Researcher: The target is the killer suppression protein HigA from Verrucomicrobiaceae, possibly just one domain. The site spans helices and neighbouring loops and strands, and the binder is an antibody Fv.

Target: MLVHFRNTKIEKEFSSEKELARAYGAEQGRILMRRVTELRAARCLAHLRLLPQLRAHELTGDRQGQISITVRHPHRLILLVAHEPEPHKADGGLDWEAVTEITIFEVVDYH

Starting Fv: VH: EVQLVESGGGLVQPGGSLRLSCAASGFIDDYDQSHWVRQAPGKGLEWVASIQTDDGTASYADSVKGRFTISADTSKNTAYLQMNSLRAEDTAVYYCARLETFYLIYWGQGTLVTVSS VL: DIQMTQSPSSLSASVGDRVTITCRASQSSDTPLAWYQQKPGKAPKLLIYSYDNLQSGVPSRFSGSRSGTDFTLTISSLQPEDFATYYCQQLGIYSVTFGQGTKVEIK

Backbone model:
């Protein structure tokens, strides 16, 4: 998929394994680099289901419309759908097969 | 870099049992999958089994279902293949491999299993 | 389950020849496909990932392509070290499917 970044700070952090390690620590940084590689290798959001360990799913509530994937516990990597308009199925649900561009939004700890 | 070392291969009679081990070293992501792939002499690669190491979810090729059991010990970074009710057609070199991204990037050297009377 | 039919099963070629190996999926799948090289007595090695991307350290004479359910590995100018068996691979959920293999022999 085409991978965008939320802002210049996130883009710099994700620019190399060294910058990821500086921002998030060595272990989390290596995992985050691998997640970016996986996102780029996937042709669409639906392909993340081939990696069930990512636990890729849509969030609800205050994060409605955001996508969560697993990184080093207890953190998650948050993605936004980078299409205007967002692709939806006839039933109104997000069309994961039609999502080919995403934005890396943030790395968060869920308590 | 991940390094994988298989062990536990050998000669066994039909109907016998054998346990293979795959020890991983280097950087290990507990969310990665461990796979076993076998190759009979002069034949192609055959996928055998996989395990999702963090939750223990396992999958098997039809040719080994009910006879083989894959397991993992995350504290030892080791995957195991318990092979029961062995048959002559199970004779092969058994490779362990780890899935990274969408591909089997890291492979062990292989361990030979010979099922013969 | 997706079956991968690989052709040819073997071929002989001279150094410098252009070699083409084809892998066909039994049904349309949008999953990433890889190519592996295996030399005698060694474990397989990832050669090409995601249809046409070269793995690090792989010579530029190797290339991959996709057309629908047909996937192609090409060696533009065969070298003596390219004597090997080549496999295509697709990923399923918790599973992997290999083609039958293509043995490349150098005359």
């Amino acid at each position: 998929m085409l991978v965008h970044f939320r802002n210049t700070k996130i883009e710099k952090e994700f620019s190399s394994e060294k910058e990821l390690a500086r921002a998030y620590g060595a272990e989390q940084g290596r995992i985050l680099m691998r997640r970016v590689t996986e996102l780029r290798a996937a042709r669409c959001l639906a392909h993340l289901r081939l990696l069930p360990q990512l636990r890729a799913h849509e969030l609800t509530g205050d994060r409605q419309g955001q996508i969560s994937i697993t990184v080093r516990h207890p953190h998650r990597l948050i993605l936004l759908v980078a299409h205007e308009p967002e692709p939806h199925k006839a039933d109104g649900g997000l069309d994961w097969e039609a999502v080919t561009e995403i934005t890396i939004f943030e790395v968060v700890d869920y308590h | 870099e991940v390094q994988l070392v298989e062990s536990g291969g050998g000669l066994v009679q039909p109907g016998g049992s054998l346990r293979l081990s795959c020890a991983a070293s280097g950087f290990i992501d507990d969310y990665d999958q461990s796979h076993w792939v076998r190759q009979a002499p002069g034949k192609g690669l055959e996928w055998v089994a996989s395990i999702q190491t963090d939750d223990g979810t396992a999958s098997y090729a039809d040719s080994v279902k009910g006879r083989f059991t894959i397991s993992a010990d995350t504290s030892k970074n080791t995957a195991y293949l318990q092979m029961n009710s062995l048959r002559a057609e199970d004779t092969a070199v058994y490779y362990c491999a780890r899935l990274e991204t969408f591909y089997l990037i890291y492979w062990g050297q292989g361990t030979l299993v010979t099922v013969s009377s | 389950d997706i079956q991968m039919t690989q052709s040819p099963s073997s071929l002989s070629a001279s150094v410098g020849d252009r070699v083409t190996i084809t892998c066909r999926a039994s049904q349309s799948s949008d999953t990433p496909l890889a190519w592996y090289q295996q030399k005698p007595g060694k474990a397989p090695k990832l050669l090409i990932y995601s249809y046409d991307n070269l793995q690090s350290g792989v010579p530029s004479r190797f290339s991959g392509s996709r057309s629908g359910t047909d996937f192609t590995l090409t060696i533009s100018s065969l070298q003596p070290e390219d004597f090997a068996t080549y496999y295509c691979q697709q990923l399923g959920i918790y599973s992997v499917t290999f083609g039958q293999g293509t043995k490349v022999e150098i005359k």

Modeller: All structures and binding effects here are computed from modelled interfaces, not measured. Numbering runs sequentially along each chain, not by an antibody scheme.

Researcher: The first step is heavy D32Y with light L91W. What happens?

Modeller: The pair is predicted to impair binding severely. Heavy D32 in CDR-H1 forms a salt bridge with target R34, while light L91 in CDR-L3 grazes target L50 and L51. The variant has no reliable pose, so lost charge and added bulk are only possible causes.

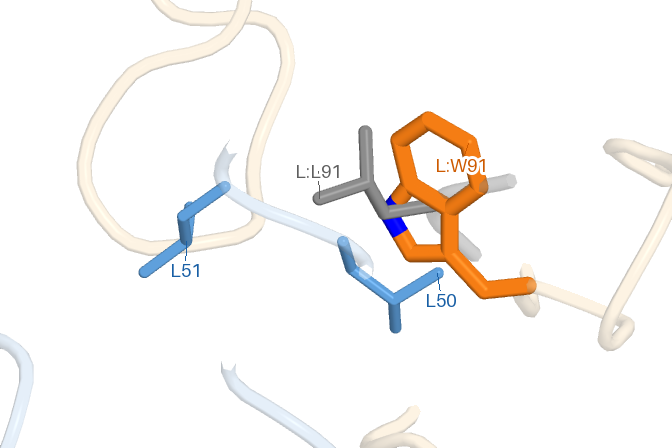
Light L91W near target L50 and L51, with the old side chain gray, the new one orange and target residues blue. Here and below, any dashes link polar atoms that lie close in one sampled model; the text follows the consensus of the predictions, so the two can differ.

Researcher: And heavy D55Y with light L91Y?

Modeller: Predicted binding is again greatly impaired, with no dependable pose. Heavy D55 in CDR-H2 pairs with target R55, and tyrosine cannot supply that negative charge. The larger ring at light 91 could also contribute.

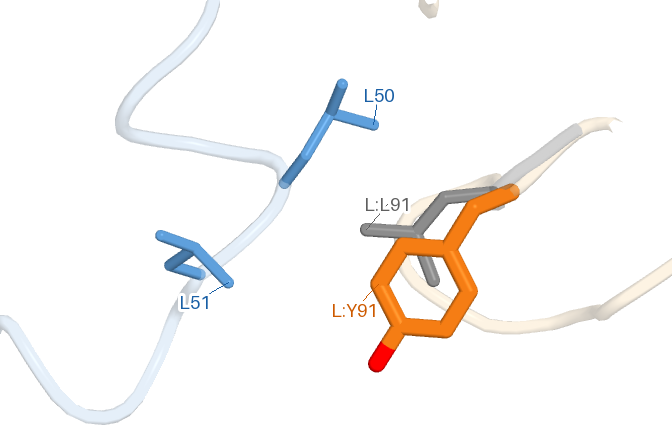
Light L91Y, overlaid on the earlier design's pose, near target L50 and L51.

Researcher: What about heavy L99M and F102M, in CDR-H3?

Modeller: They are predicted to impair binding sharply. Heavy L99 only brushes target L51 and Q53, but heavy F102 nestles against target E38, A41, A42, H47, L50 and L51. A flexible methionine may fill that largely hydrophobic patch poorly, though the variant's placement is too uncertain to tell.

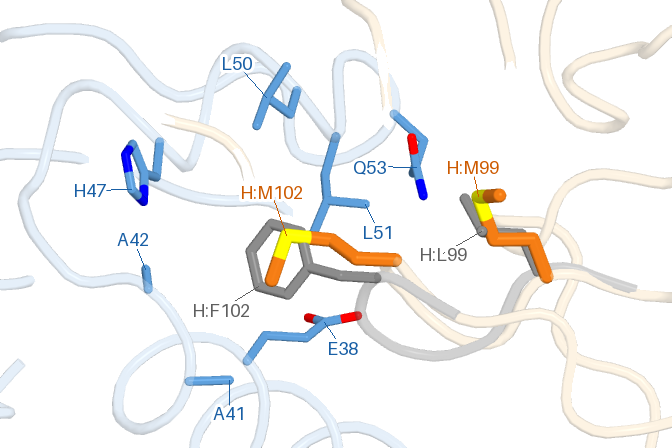
Heavy F102M and L99M, overlaid on the earlier design's pose, with target residues including H47, L50 and L51.

Researcher: Light D30N and P32G, in CDR-L1?

Modeller: Expect a large impairment of binding, with no trustworthy pose. Light D30 makes a salt bridge to target R43 and a backbone hydrogen bond to target H47, which light P32 also touches. Removing the charge while loosening the loop with glycine may undo that arrangement.

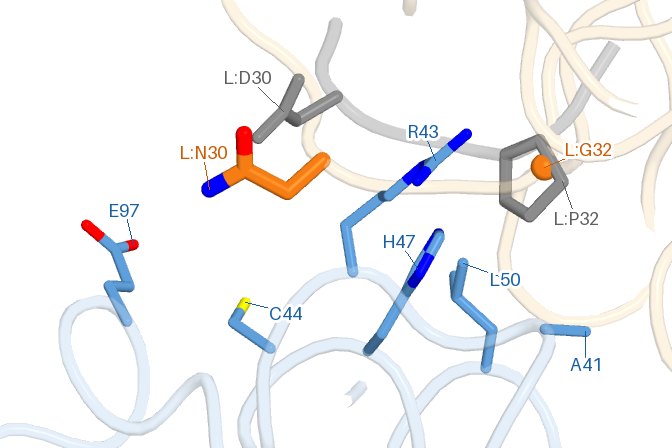
Light D30N and P32G near target R43, H47 and L50.

Researcher: How do heavy F27L and E100T fare?

Modeller: They are predicted to impair binding. Heavy F27 rests on target E27, R30 and I31, whereas leucine finds no steady contact. Threonine at heavy 100 still touches target R34 but loses the salt bridge, and heavy D29 loses its bridge to target R35. New hydrogen bonds from heavy Y31 apparently fail to compensate.

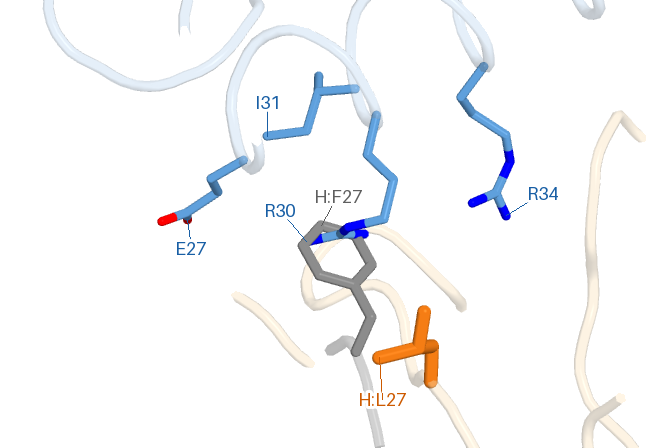
Heavy F27L beside target E27, R30, I31 and R34.

Researcher: Next, heavy Y31D with light I93T?

Modeller: The prediction is heavily impaired binding. Heavy Y31 lies against target Q53 and T70, and light I93 skims target R49, L50 and P52. Both replacements are smaller and more polar, but without a credible pose the contacts cannot explain the loss.

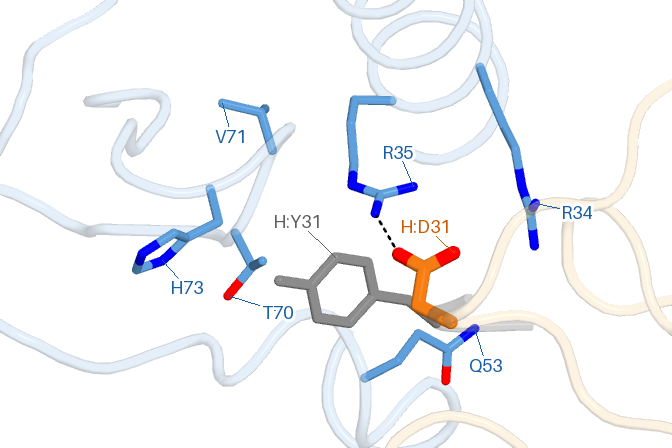
Heavy Y31D with target residues including R34, Q53 and T70.

Researcher: And heavy Y31R with light Y51N?

Modeller: Predicted binding is essentially unchanged, so the starting design remains the current lead. Arginine keeps the contact with target Q53 and hydrogen bonds to target T70 and the V71 backbone, but sits near the positive target R35. Asparagine at light 51 gives up most of tyrosine's contact with target R43. Gains and losses may cancel.

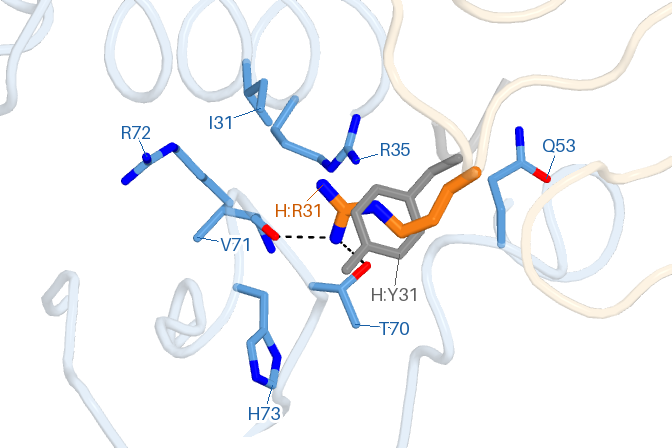
Heavy Y31R near target R35, Q53, T70 and V71.

Researcher: What of heavy D32M and F102P?

Modeller: These are predicted to impair binding drastically, leaving no convincing pose. Methionine cannot form a salt bridge with target R34, and proline replaces the broad aromatic contact while constraining CDR-H3. Either could be responsible.

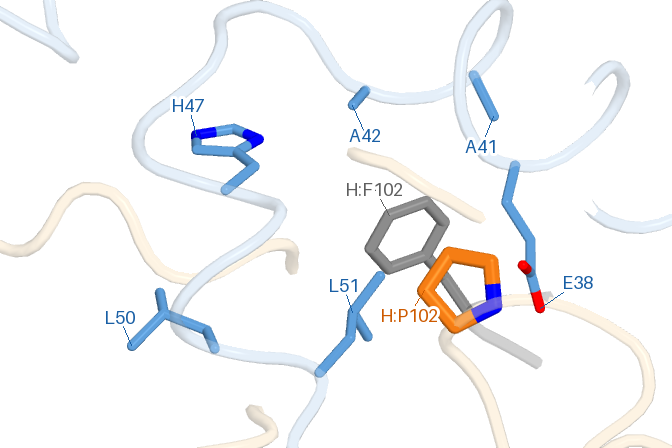
Heavy F102P by target E38, A41, A42, H47, L50 and L51.

Researcher: Light T31S with light L91F?

Modeller: Binding is predicted to be much impaired. Light T31 leans on target L50, which light L91 also grazes. Serine drops a methyl group and phenylalanine may crowd the area, but no firm pose emerges to confirm either idea.

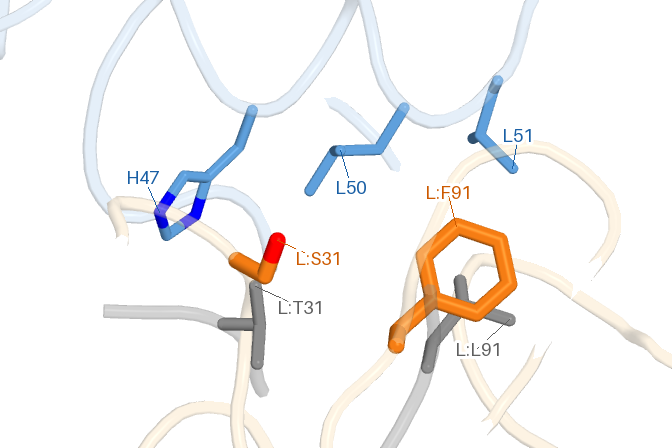
Light L91F and T31S near target H47, L50 and L51.

Researcher: How about light P32L and N53T?

Modeller: This step is predicted to improve binding and becomes the current lead. Leucine keeps proline's contact with target H47, and threonine newly brushes target R43. Light D30 loses its bonds to the target and light T31 leaves target L50. In exchange, light D52 forms a salt bridge with target R43, light S50 makes a backbone hydrogen bond to it, and light L91 settles against target L50. The benefit may come from this rearrangement.

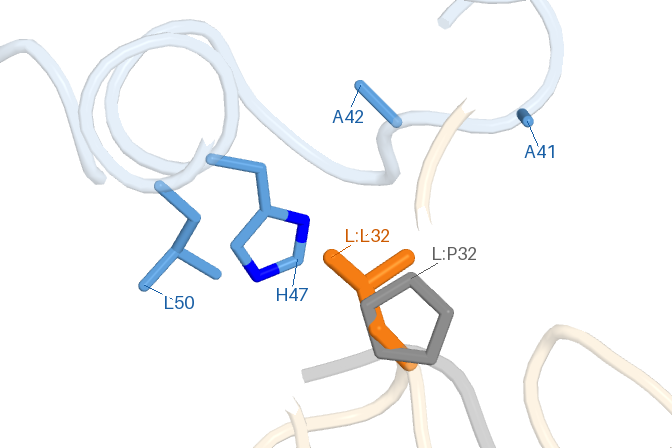
Light P32L beside target A41, A42, H47 and L50.

Researcher: On that background, heavy Q33R and T101A?

Modeller: Predicted binding improves, and both are carried forward. Arginine retains glutamine's hydrogen bond to target Q53. Alanine keeps threonine's contact with target E38 but not T37, and light I93 closes onto target P52. Heavy D29 and E100 lose salt bridges to target R35 and R34 respectively, so the contacts do not readily explain the gain.

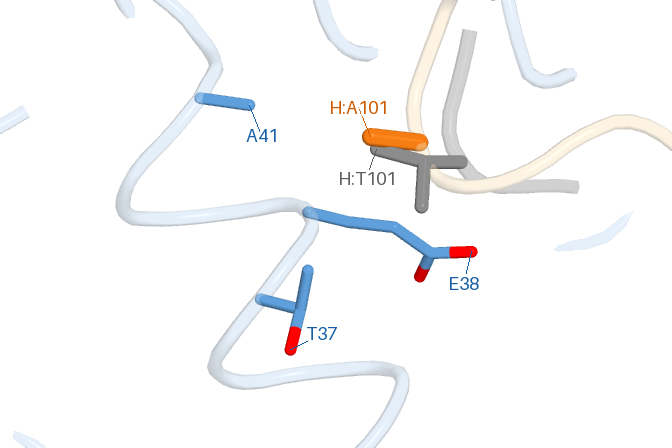
Heavy T101A near target T37, E38 and A41.

Researcher: Then heavy Q52H with light Y51W?

Modeller: That combination is predicted to impair binding. Histidine trades glutamine's contact with target Q53 for one with target P52, while tryptophan lies against target R43 as tyrosine does. Light D30 also ends up near target E97, and those like charges may repel.

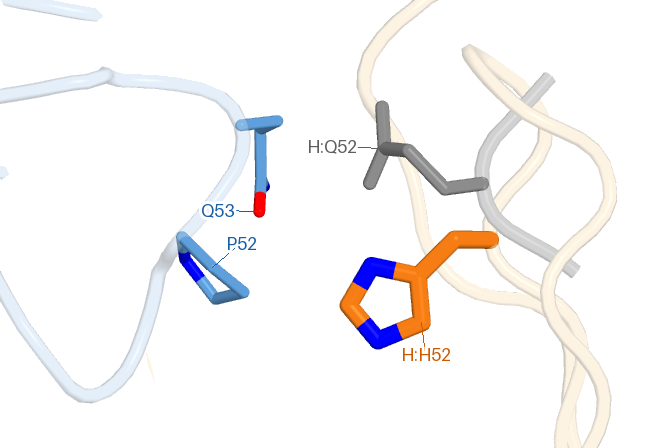
Heavy Q52H beside target P52 and Q53.

Researcher: What do heavy T53V and light D30N do?

Modeller: Together they are predicted to improve binding, making this the current lead. Neither residue at heavy 53 steadily contacts the target. Light D30 only grazes target H47 and L50, and asparagine just the latter. With its salt bridge already gone, the charge may now be dispensable, unlike in the earlier D30N variant. Heavy F27 gains contact with target R34 and heavy D29 regains its bridge to target R35, though heavy D32 nears the acidic target E38.

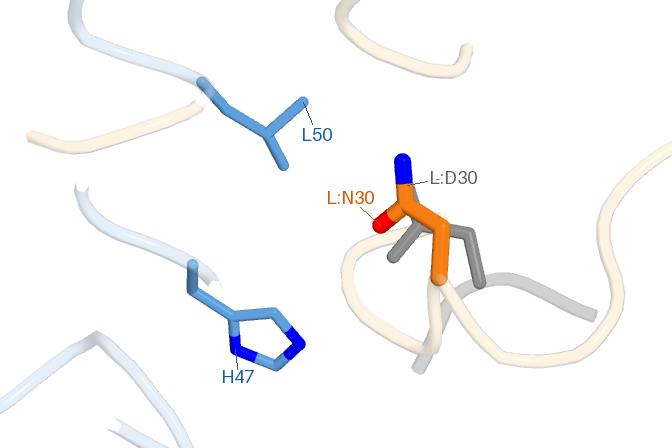
Light D30N near target H47 and L50.

Researcher: And heavy Y31D, this time with light I93R?

Modeller: Here predicted binding is impaired. Heavy Y31 lies on target T70 and R72 and hydrogen bonds to the target H73 backbone. Aspartate instead forms salt bridges with target R34 and R35, close to the like-charged target E38. Arginine at light 93 keeps target P52 and adds a hydrogen bond to the target R49 backbone. Losing tyrosine's contacts may outweigh these additions.

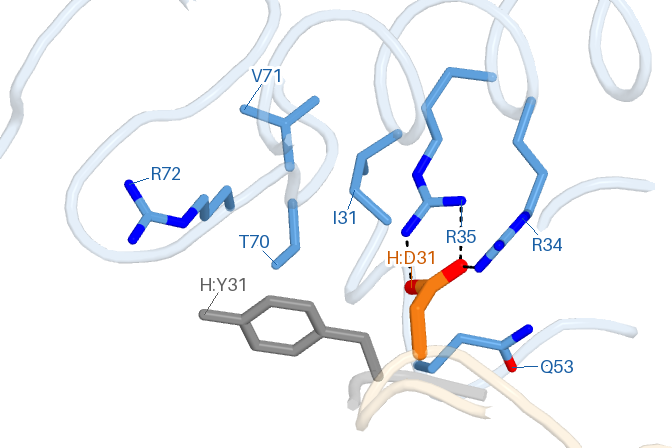
Heavy Y31D with target residues including R34, R35, T70 and R72.

Researcher: What about heavy L99V and light L91F?

Modeller: They are predicted to impair binding substantially. Valine keeps only a faint contact with target L51, losing leucine's brush with target R34. Phenylalanine merely grazes target L50, where leucine sits snugly. The ring may fit poorly, although these small contact changes do not account for so large a drop.

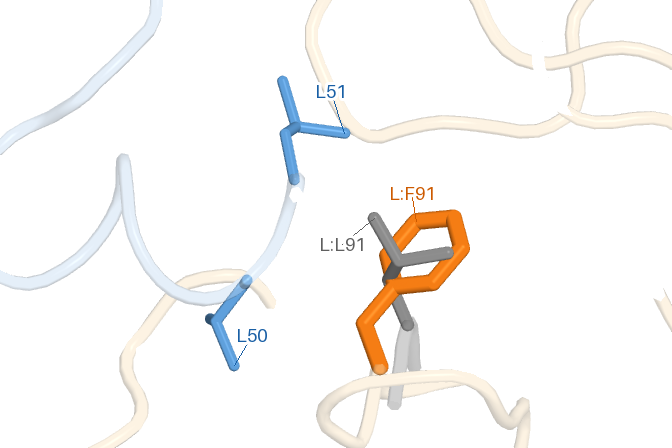
Light L91F near target L50 and L51.

Researcher: Which design is best overall?

Modeller: The one carrying light D30N, P32L and N53T with heavy Q33R, T53V and T101A. It is predicted to bind far better than the start, with a confidently modelled interface.

Final Fv: VH: EVQLVESGGGLVQPGGSLRLSCAASGFIDDYDRSHWVRQAPGKGLEWVASIQVDDGTASYADSVKGRFTISADTSKNTAYLQMNSLRAEDTAVYYCARLEAFYLIYWGQGTLVTVSS VL: DIQMTQSPSSLSASVGDRVTITCRASQSSNTLLAWYQQKPGKAPKLLIYSYDTLQSGVPSRFSGSRSGTDFTLTISSLQPEDFATYYCQQLGIYSVTFGQGTKVEIK

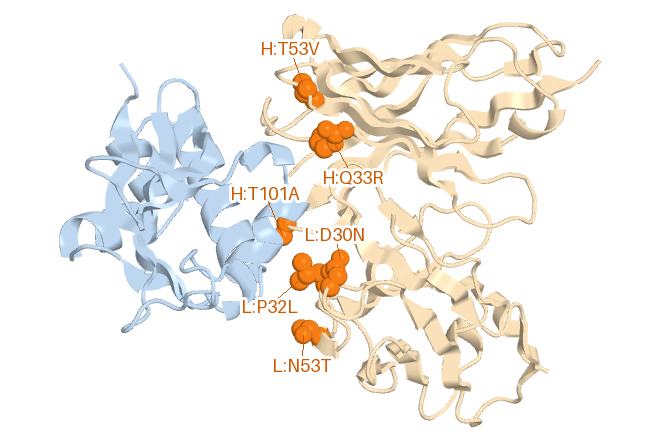
The final complex, with the target pale blue, the binder pale orange and side chains differing from the start as orange spheres.

Researcher: So what does this target want from a binder?

Modeller: The predictions favor acidic side chains facing its arginines: heavy D29, D32 and E100 at target R34, with D29 also reaching R35, heavy D54 and D55 at target R55, and light D52 at target R43.

They also favor hydrophobic cover. Heavy F102 fills the patch around target A41, H47 and L51, light L32 and L91 meet target H47 and L50, and light I93 and Y94 meet target P52. Heavy F27 covers target I31, heavy Y31 reaches target T70, and the polar heavy Q52 meets target Q53.

Variants with aromatics at light 91, aspartate at heavy 31, or replacements for heavy D32, D55 or F102 all fare worse, so those changes look best avoided. Since every substitution comes paired with another, each of these preferences remains an inference.